Scientist: This site sets exposed hydrophobic side chains among several arginines and an aspartate, mostly on helices. How does a nanobody cover a surface that is both greasy and charged? The target is a UPF0033 domain-containing protein from Actinomycetes.

Target sequence: MSPPIGPVEDSDDPAPDLDARGLKCPLPVIRLARLARDLPAGTTLHVLADDPAAESDIPAWTRMRGHTVTLERRGGHTAYAVVLG

Starting nanobody: QVQLVESGGGLVQAGGSLRLSCAASRYLSSHIVAAWFRRAPGKEREFVAEIFADIDRTYYADSVKGRFTISRDHAKNTVSLQMNSLRPEDTAVYYCAITDLSSPDDPGDDDFYWGQGTRVTVSA

Folding the sequences together gives this model.
Amino acid sequence: MSPPIGPVEDSDDPAPDLDARGLKCPLPVIRLARLARDLPAGTTLHVLADDPAAESDIPAWTRMRGHTVTLERRGGHTAYAVVLG
Amino acid sequence: QVQLVESGGGLVQAGGSLRLSCAASRYLSSHIVAAWFRRAPGKEREFVAEIFADIDRTYYADSVKGRFTISRDHAKNTVSLQMNSLRPEDTAVYYCAITDLSSPDDPGDDDFYWGQGTRVTVSA
Repeated sequence: MSPPIGPVEDSDDPAPDLDARGLKCPLPVIRLARLARDLPAGTTLHVLADDPAAESDIPAWTRMRGHTVTLERRGGHTAYAVVLG
Repeated sequence: QVQLVESGGGLVQAGGSLRLSCAASRYLSSHIVAAWFRRAPGKEREFVAEIFADIDRTYYADSVKGRFTISRDHAKNTVSLQMNSLRPEDTAVYYCAITDLSSPDDPGDDDFYWGQGTRVTVSA
């Protein structure tokens, strides 16, 4: 079955694996960590968050766990691509 | 289950200091996130401070930056919040919140184990 098609394709962001917009620190990183725990190395997770603290928390967590991350600010939120190690 | 007990709240004059402590009922791994939140009268609960314990990374709400310091005491299995230069607007019930990112956990609230809170009153 194909993934849904529609407004997500018109966005800068693919359909996120975790949409943490509206969540305050430290909830975005907690939800990310729990999602990642059950997934194999090499997986890329797309995360959206809008609390500025996530720009500190998510990279710090990825270093702690041996993952990598890139981020792009999108004028209202930040999009993260986390590659699990 | 982890039970969290806050202590150190009380009445203090503006400009004074308090140190809040949060004790956990059992071992906290090296992969915890600990945080302090507060709820002031008539307001929603707000974030105060957090620490990623094993890399000692901290973050603070702008309203408390430079006045409050979160820390962990590994030997005592506690998390603390040192509050200096207190102001009347810091009056609130302060809650400790902890999650262990590395364990299969059921914190009760899906995100955190929560303490019952400790009351801080800052008089003018």

Colleague: We can compare each mutant with its parent, the best design so far. All structures and binding outcomes here are computed predictions, with no assay behind them. Numbering runs sequentially along each chain, without an antibody scheme.

Scientist: What happens with aspartate 54 to isoleucine in the binder's CDR2 loop, plus aspartate 110 to tyrosine in CDR3?

Colleague: These aspartates only graze target Met64 and Arg34, respectively. The mutant is predicted to bind more weakly. It has no reliable pose, so contacts cannot explain the loss.

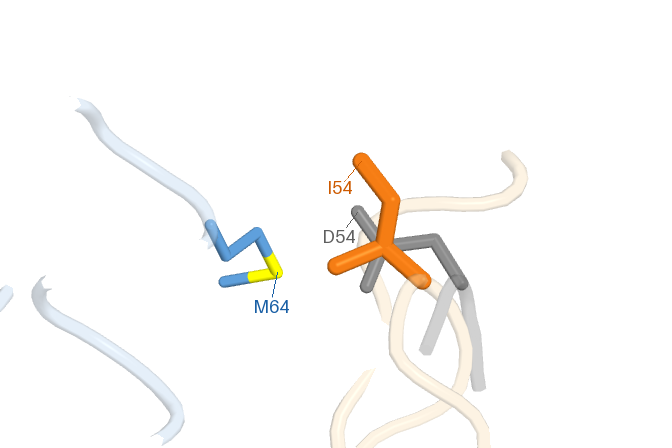
Aspartate 54 to isoleucine near target Met64, overlaid on the parent's pose, with the old side chain gray, the new one orange and the target blue. These views use one predicted model apiece and draw its polar contacts as dashes; a bond that most other predictions lack is treated as absent in the text.

Scientist: And valine 33 to lysine in CDR1, with threonine 99 to aspartate in CDR3?

Colleague: Val33 rests on target Pro26, while Thr99 touches target Ile30 and hydrogen-bonds to Arg34. Predicted affinity falls. The new arrangement is uncertain, but burying charges against proline and isoleucine is probably costly.

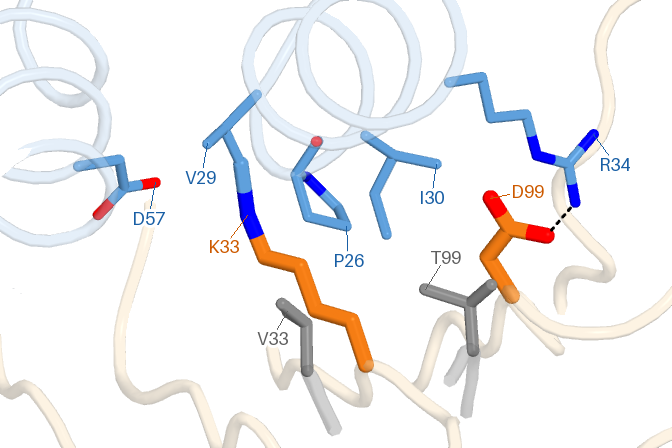
Valine 33 to lysine and threonine 99 to aspartate, with target Pro26, Ile30 and Arg34.

Scientist: What about serine 103 to asparagine in CDR3?

Colleague: Ser103 has a backbone hydrogen bond with target Arg37. Predicted affinity is about level. Asn103 finds no lasting partner, binder Thr99 loses its bond to target Arg34, and binder Leu101 leaves target Ala33. Binder Asp111 gains contact with target Ile30, perhaps compensating.

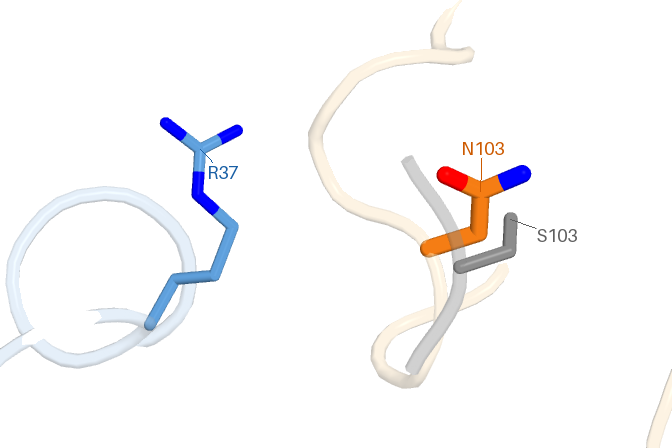
Serine 103 to asparagine beside target Arg37.

Scientist: Suppose we combine aspartate 54 to valine, serine 103 to glutamine and aspartate 111 to glutamate?

Colleague: The first two sit by target Met64 and Arg37. Asp111, in CDR3, lies against target Leu27, forms a salt bridge with Arg31 and has a backbone hydrogen bond with Arg34. Weaker binding is predicted. With no dependable pose, the cause cannot be assigned to any one substitution.

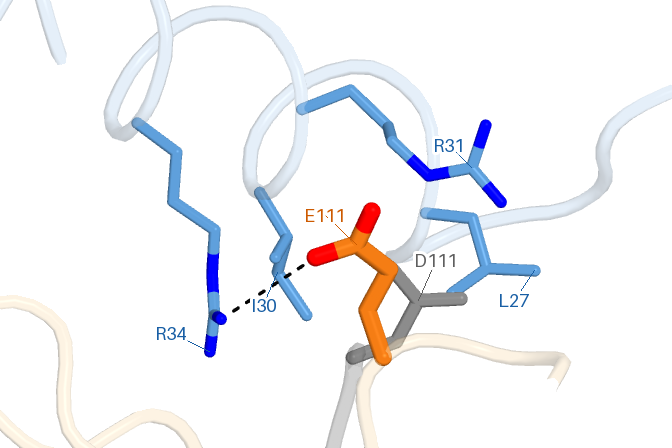
Aspartate 111 to glutamate among target Leu27, Ile30, Arg31 and Arg34.

Scientist: How does leucine 101 to threonine fare alone?

Colleague: This CDR3 leucine nestles against target Ile30 and Ala33. Predicted affinity drops. The pose is unresolved, but a shorter, more polar side chain probably covers that hydrophobic patch less well.

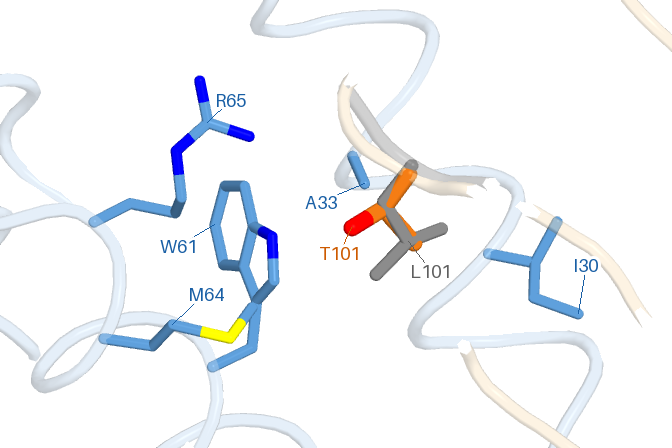
Leucine 101 to threonine on the parent's pose, near target Ile30, Ala33 and Trp61.

Scientist: What about aspartate 105 to glutamate with aspartate 110 to glutamine?

Colleague: Both are in CDR3, where Asp105 has no regular partner and Asp110 brushes target Arg34. Predicted binding hardly changes. No trustworthy pose emerges, though the result suggests neither aspartate contributes much here.

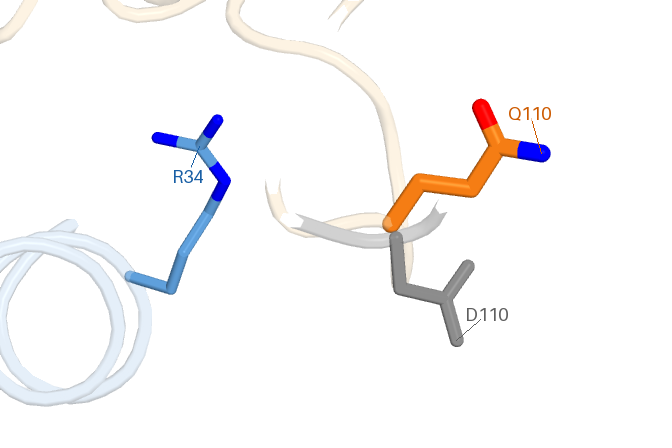
Aspartate 110 to glutamine beside target Arg34.

Scientist: And phenylalanine 112 to tyrosine?

Colleague: That CDR3 ring covers target Pro26, Leu27 and Ile30. The mutant is predicted to bind about as tightly as the parent. Its placement is uncertain, but keeping the aromatic ring may make the added hydroxyl tolerable.

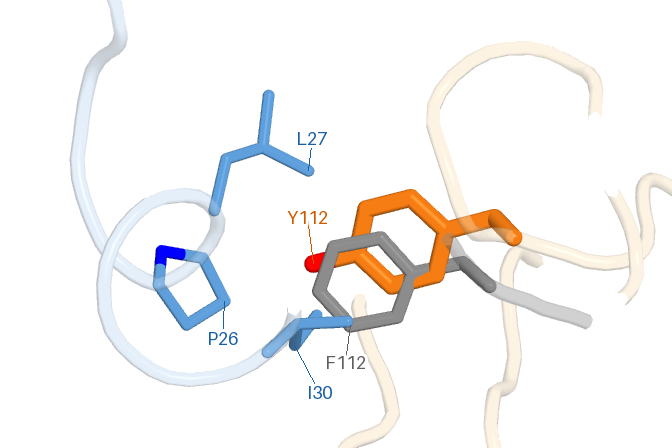
Phenylalanine 112 to tyrosine with target Pro26, Leu27 and Ile30.

Scientist: What does proline 104 to lysine do?

Colleague: Pro104, also in CDR3, just reaches target Arg37. Predicted affinity stays much the same. The lysine makes no persistent contact, so its positive charge may simply stay clear of the arginine.

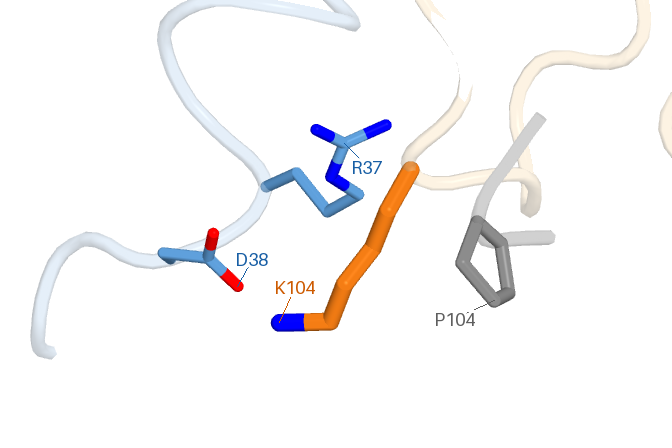
Proline 104 to lysine near target Arg37 and Asp38.

Scientist: How about leucine 101 to valine with aspartate 105 to glutamate?

Colleague: Leu101 meets target Ile30 and Ala33, while Asp105 holds nothing steadily. This pair is predicted to bind more weakly, and its pose is unclear. I suspect valine's shorter reach, since Glu105 also appears in a neutral mutant and shortening position 101 to threonine is unfavorable.

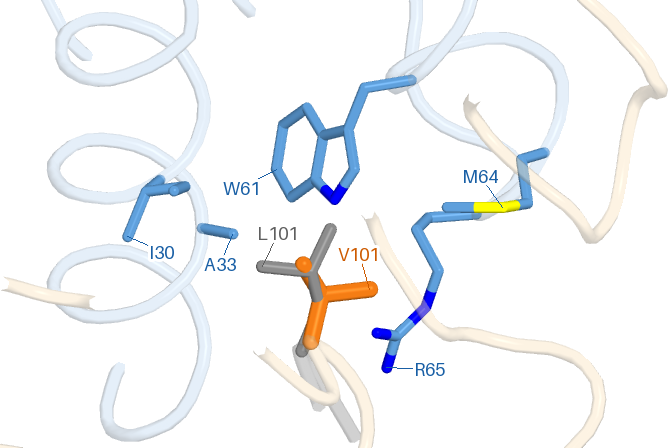
Leucine 101 to valine on the parent's pose, near target Ile30, Ala33 and Trp61.

Scientist: And proline 104 to alanine with aspartate 111 to glycine?

Colleague: Pro104 skims target Arg37, and Asp111 engages target Leu27, Arg31 and Arg34. Predicted affinity is essentially unchanged. Without a reliable pose I cannot say why, but the salt bridge to target Arg31 seems dispensable in this combination.

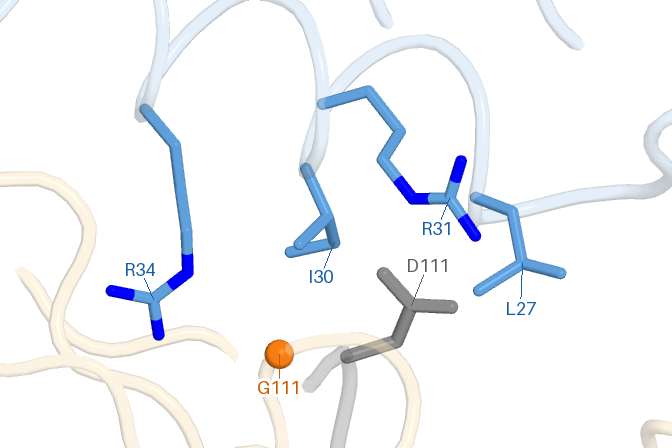
Aspartate 111 to glycine among target Leu27, Ile30, Arg31 and Arg34.

Scientist: What follows from leucine 101 to aspartate with proline 104 to isoleucine?

Colleague: The leucine lies on target Ile30 and Ala33, the proline at the edge of Arg37. Predicted affinity falls, so the starting design remains the parent. The geometry is undetermined, but a carboxylate probably suits that patch poorly, consistent with the other leucine replacements.

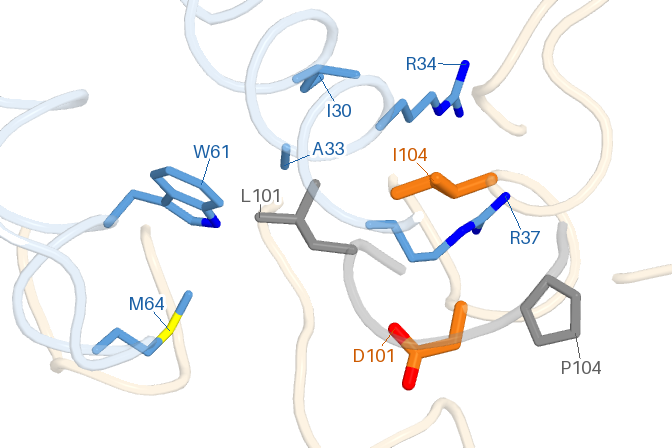
Leucine 101 to aspartate and proline 104 to isoleucine on the parent's pose, with target Ile30, Ala33 and Arg37.

Scientist: What about arginine 57 to histidine in CDR2, with aspartate 106 to isoleucine in CDR3?

Colleague: Binder Arg57 hydrogen-bonds to target Ser56, and Asp106 has no stable contact. The mutant is predicted to bind far more tightly and becomes the parent. His57 fits against target Ser56 and Ala60 and hydrogen-bonds to target Asp57. Ile106 lies along target Arg34, and binder Tyr59 gains contact with target Ser56. The compact histidine may fit the helix better, while isoleucine may exploit the hydrocarbon part of arginine. Their contributions cannot be separated.

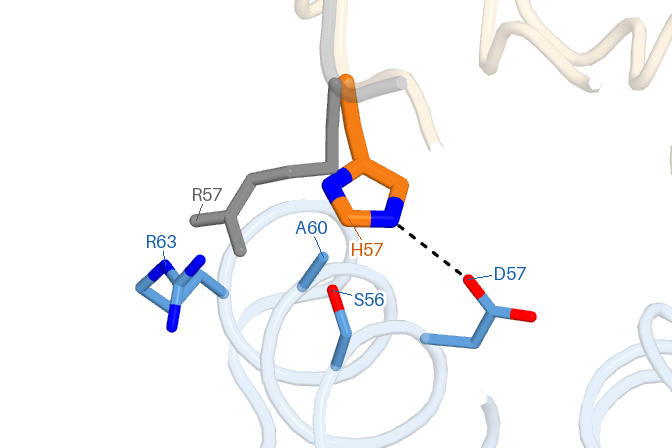
Arginine 57 to histidine with target Ser56, Asp57 and Ala60.

Scientist: On that parent, what does aspartate 54 to methionine do?

Colleague: Asp54 now sits against target Met64. There is little change in predicted affinity, and the parent stays. Methionine touches the same residue, apparently gaining nothing from its extra hydrophobic length.

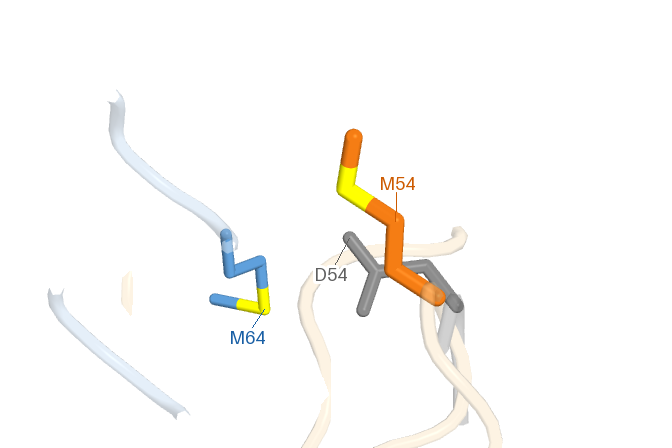
Aspartate 54 to methionine beside target Met64.

Scientist: And histidine 31 to glycine in CDR1, together with aspartate 54 to alanine and proline 104 to aspartate?

Colleague: His31 grazes target Arg65, Asp54 contacts target Met64, and Pro104 brushes target Arg37. Predicted affinity rises, and all three carry forward. Gly31 and Ala54 only skim target Met64, whereas Asp104 lies against target Arg37 and forms a salt bridge with Arg65. That charge pairing is a plausible contributor, though it is not isolated. Other contacts rearrange too: binder Leu101 gains target Val29, for example, while binder Phe52 leaves target Trp61.

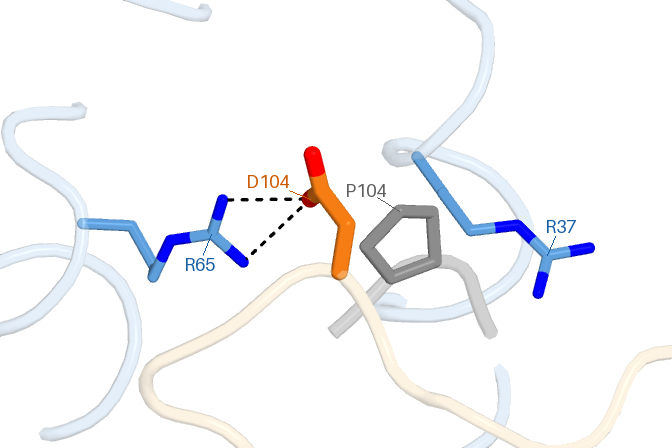
Proline 104 to aspartate with target Arg37 and Arg65, the old binder overlaid on the new pose.

Scientist: What happens with glutamate 50 to alanine?

Colleague: This CDR2 glutamate presses on target Cys25 and Pro26. Tighter binding is predicted, making this the parent. Ala50 keeps the Pro26 contact, and binder Tyr59 now reaches that proline and hydrogen-bonds to target Asp57. Binder Val33 gains contact with target Ile30 as binder Thr99 slips away from it. Glu50 lies near target Asp57 in the starting design, so removing its charge probably relieves repulsion.

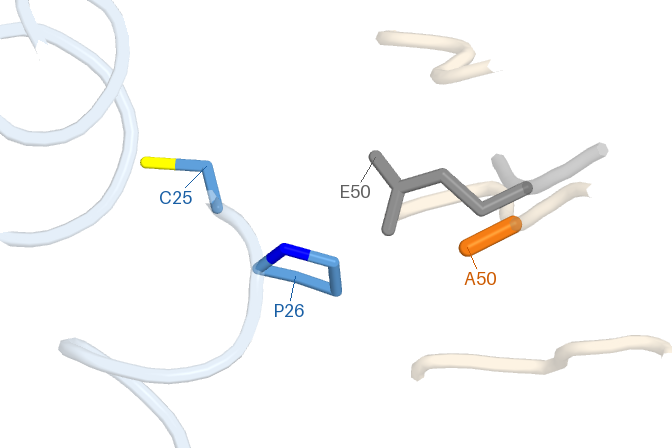
Glutamate 50 to alanine beside target Cys25 and Pro26.

Scientist: How about tyrosine 59 to phenylalanine with threonine 99 to valine?

Colleague: Tyr59, in CDR2, touches target Cys25, Pro26, Ala53 and Asp57, hydrogen-bonding to the aspartate. Thr99 scarcely reaches target Ile30. Predicted affinity rises, and both substitutions are kept. Phe59 gives up target Asp57 but retains the rest, and Val99 settles against target Ile30. Each substitution removes a hydroxyl, which may suit these nonpolar surfaces, though either could account for the gain.

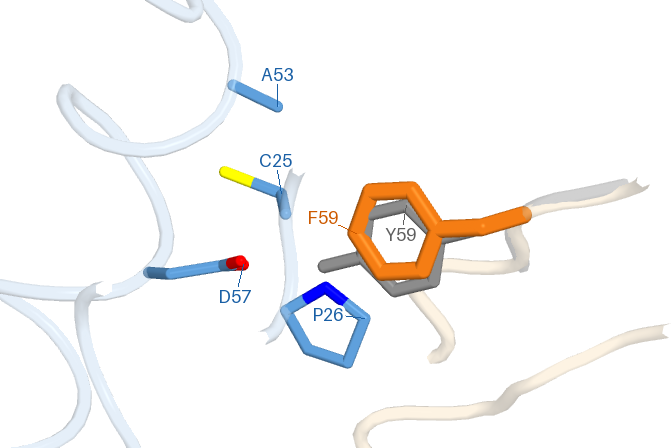
Tyrosine 59 to phenylalanine with target Cys25, Pro26, Ala53 and Asp57.

Scientist: What about phenylalanine 52 to asparagine, aspartate 104 to glutamate and phenylalanine 112 to leucine?

Colleague: Phe52, in CDR2, spans target Asp57, Ala60 and Met64. Asp104 engages target Arg37 and Arg65, and Phe112 rests on target Ile30. The mutant is predicted to bind far more weakly, so the parent stands. The binder shifts: Asn52 hydrogen-bonds to target Asp57, Glu104 keeps the bridge to target Arg65, and Leu112 has no lasting contact. Binder framework residues Phe37 and Phe47 now meet target Pro26 and Lys24, respectively. Losing both rings probably removes packing that holds the original orientation.

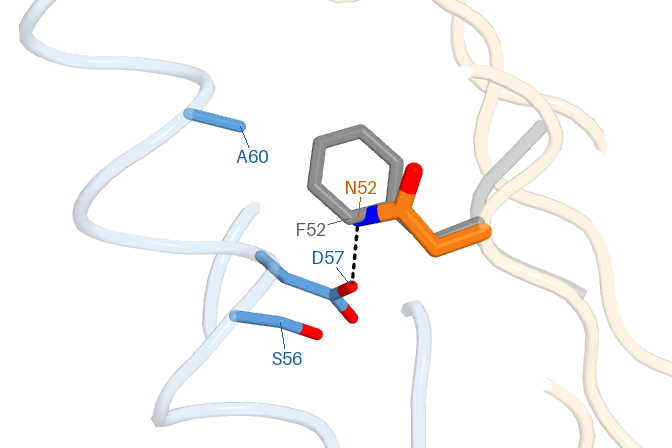
Phenylalanine 52 to asparagine with target Ser56, Asp57 and Ala60, the old binder overlaid on the new pose.

Scientist: And valine 33 to tyrosine with proline 107 to methionine?

Colleague: Val33 touches target Pro26 and Ile30, while Pro107, in CDR3, grazes target Arg34 and Arg37. Predicted affinity falls sharply, and neither is kept. Tyr33 contacts target Pro26 and Val29 and hydrogen-bonds to Asp57. Met107 meets target Ala33 and has a backbone hydrogen bond with Arg37. However, binder Ala50 and Phe59 lose target Pro26, and binder Ser103 loses its backbone bond with target Arg65. The added bulk may displace neighbors despite making contacts of its own.

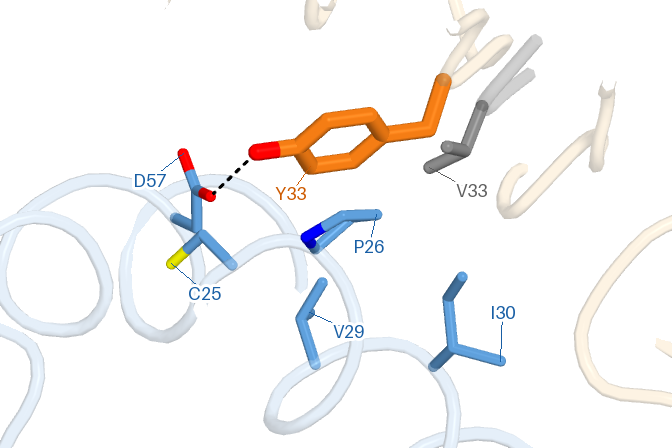
Valine 33 to tyrosine among target Pro26, Val29, Ile30 and Asp57.

Scientist: Which design comes out best overall?

Colleague: The current parent, which differs from the start by Gly31, Ala50, Ala54, His57, Phe59, Val99, Asp104 and Ile106. It is predicted to bind far more tightly than the starting nanobody, with a confidently modelled interface.

Its sequence: QVQLVESGGGLVQAGGSLRLSCAASRYLSSGIVAAWFRRAPGKEREFVAAIFAAIDHTFYADSVKGRFTISRDHAKNTVSLQMNSLRPEDTAVYYCAIVDLSSDDIPGDDDFYWGQGTRVTVSA

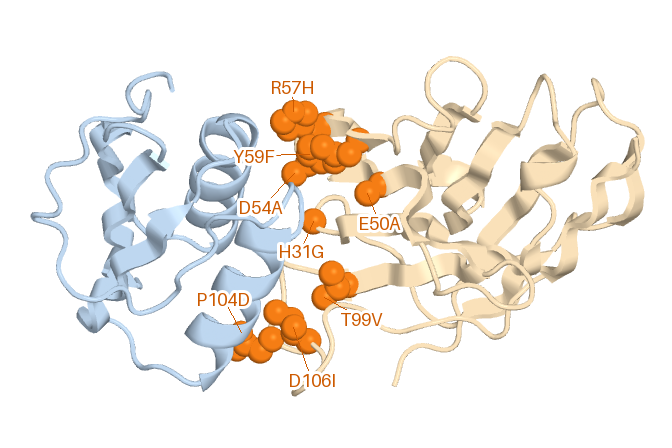
The whole final complex, with the target pale blue, the binder pale orange and side chains that differ from the start as orange spheres.

Scientist: So what does this target want from a binder?

Colleague: The predictions favor a nonpolar center. Binder Val33, Ala50 and Phe59 surround target Pro26, while binder Val99, Leu101 and Phe112 cover target Ile30. Small side chains suit binder positions 33 and 50, leucine's reach suits 101, and aromatic rings appear to suit 52, 59 and 112. Binder Phe52 and Ile55 cover the helix around target Ala60, and binder His57 offers target Asp57 a hydrogen bond.

Around that center, the favored design pairs binder Asp104 with target Arg65 and lays binder Ile106 along target Arg34. Binder Asp111 bridges target Arg31 and Arg34, though its importance is less certain. The predictions argue against an acid at binder position 50 and against shorter or polar residues at 101. From combined substitutions, they also caution against charges at 33 and 99, bulk at 33, and removing the rings at 52 and 112 together.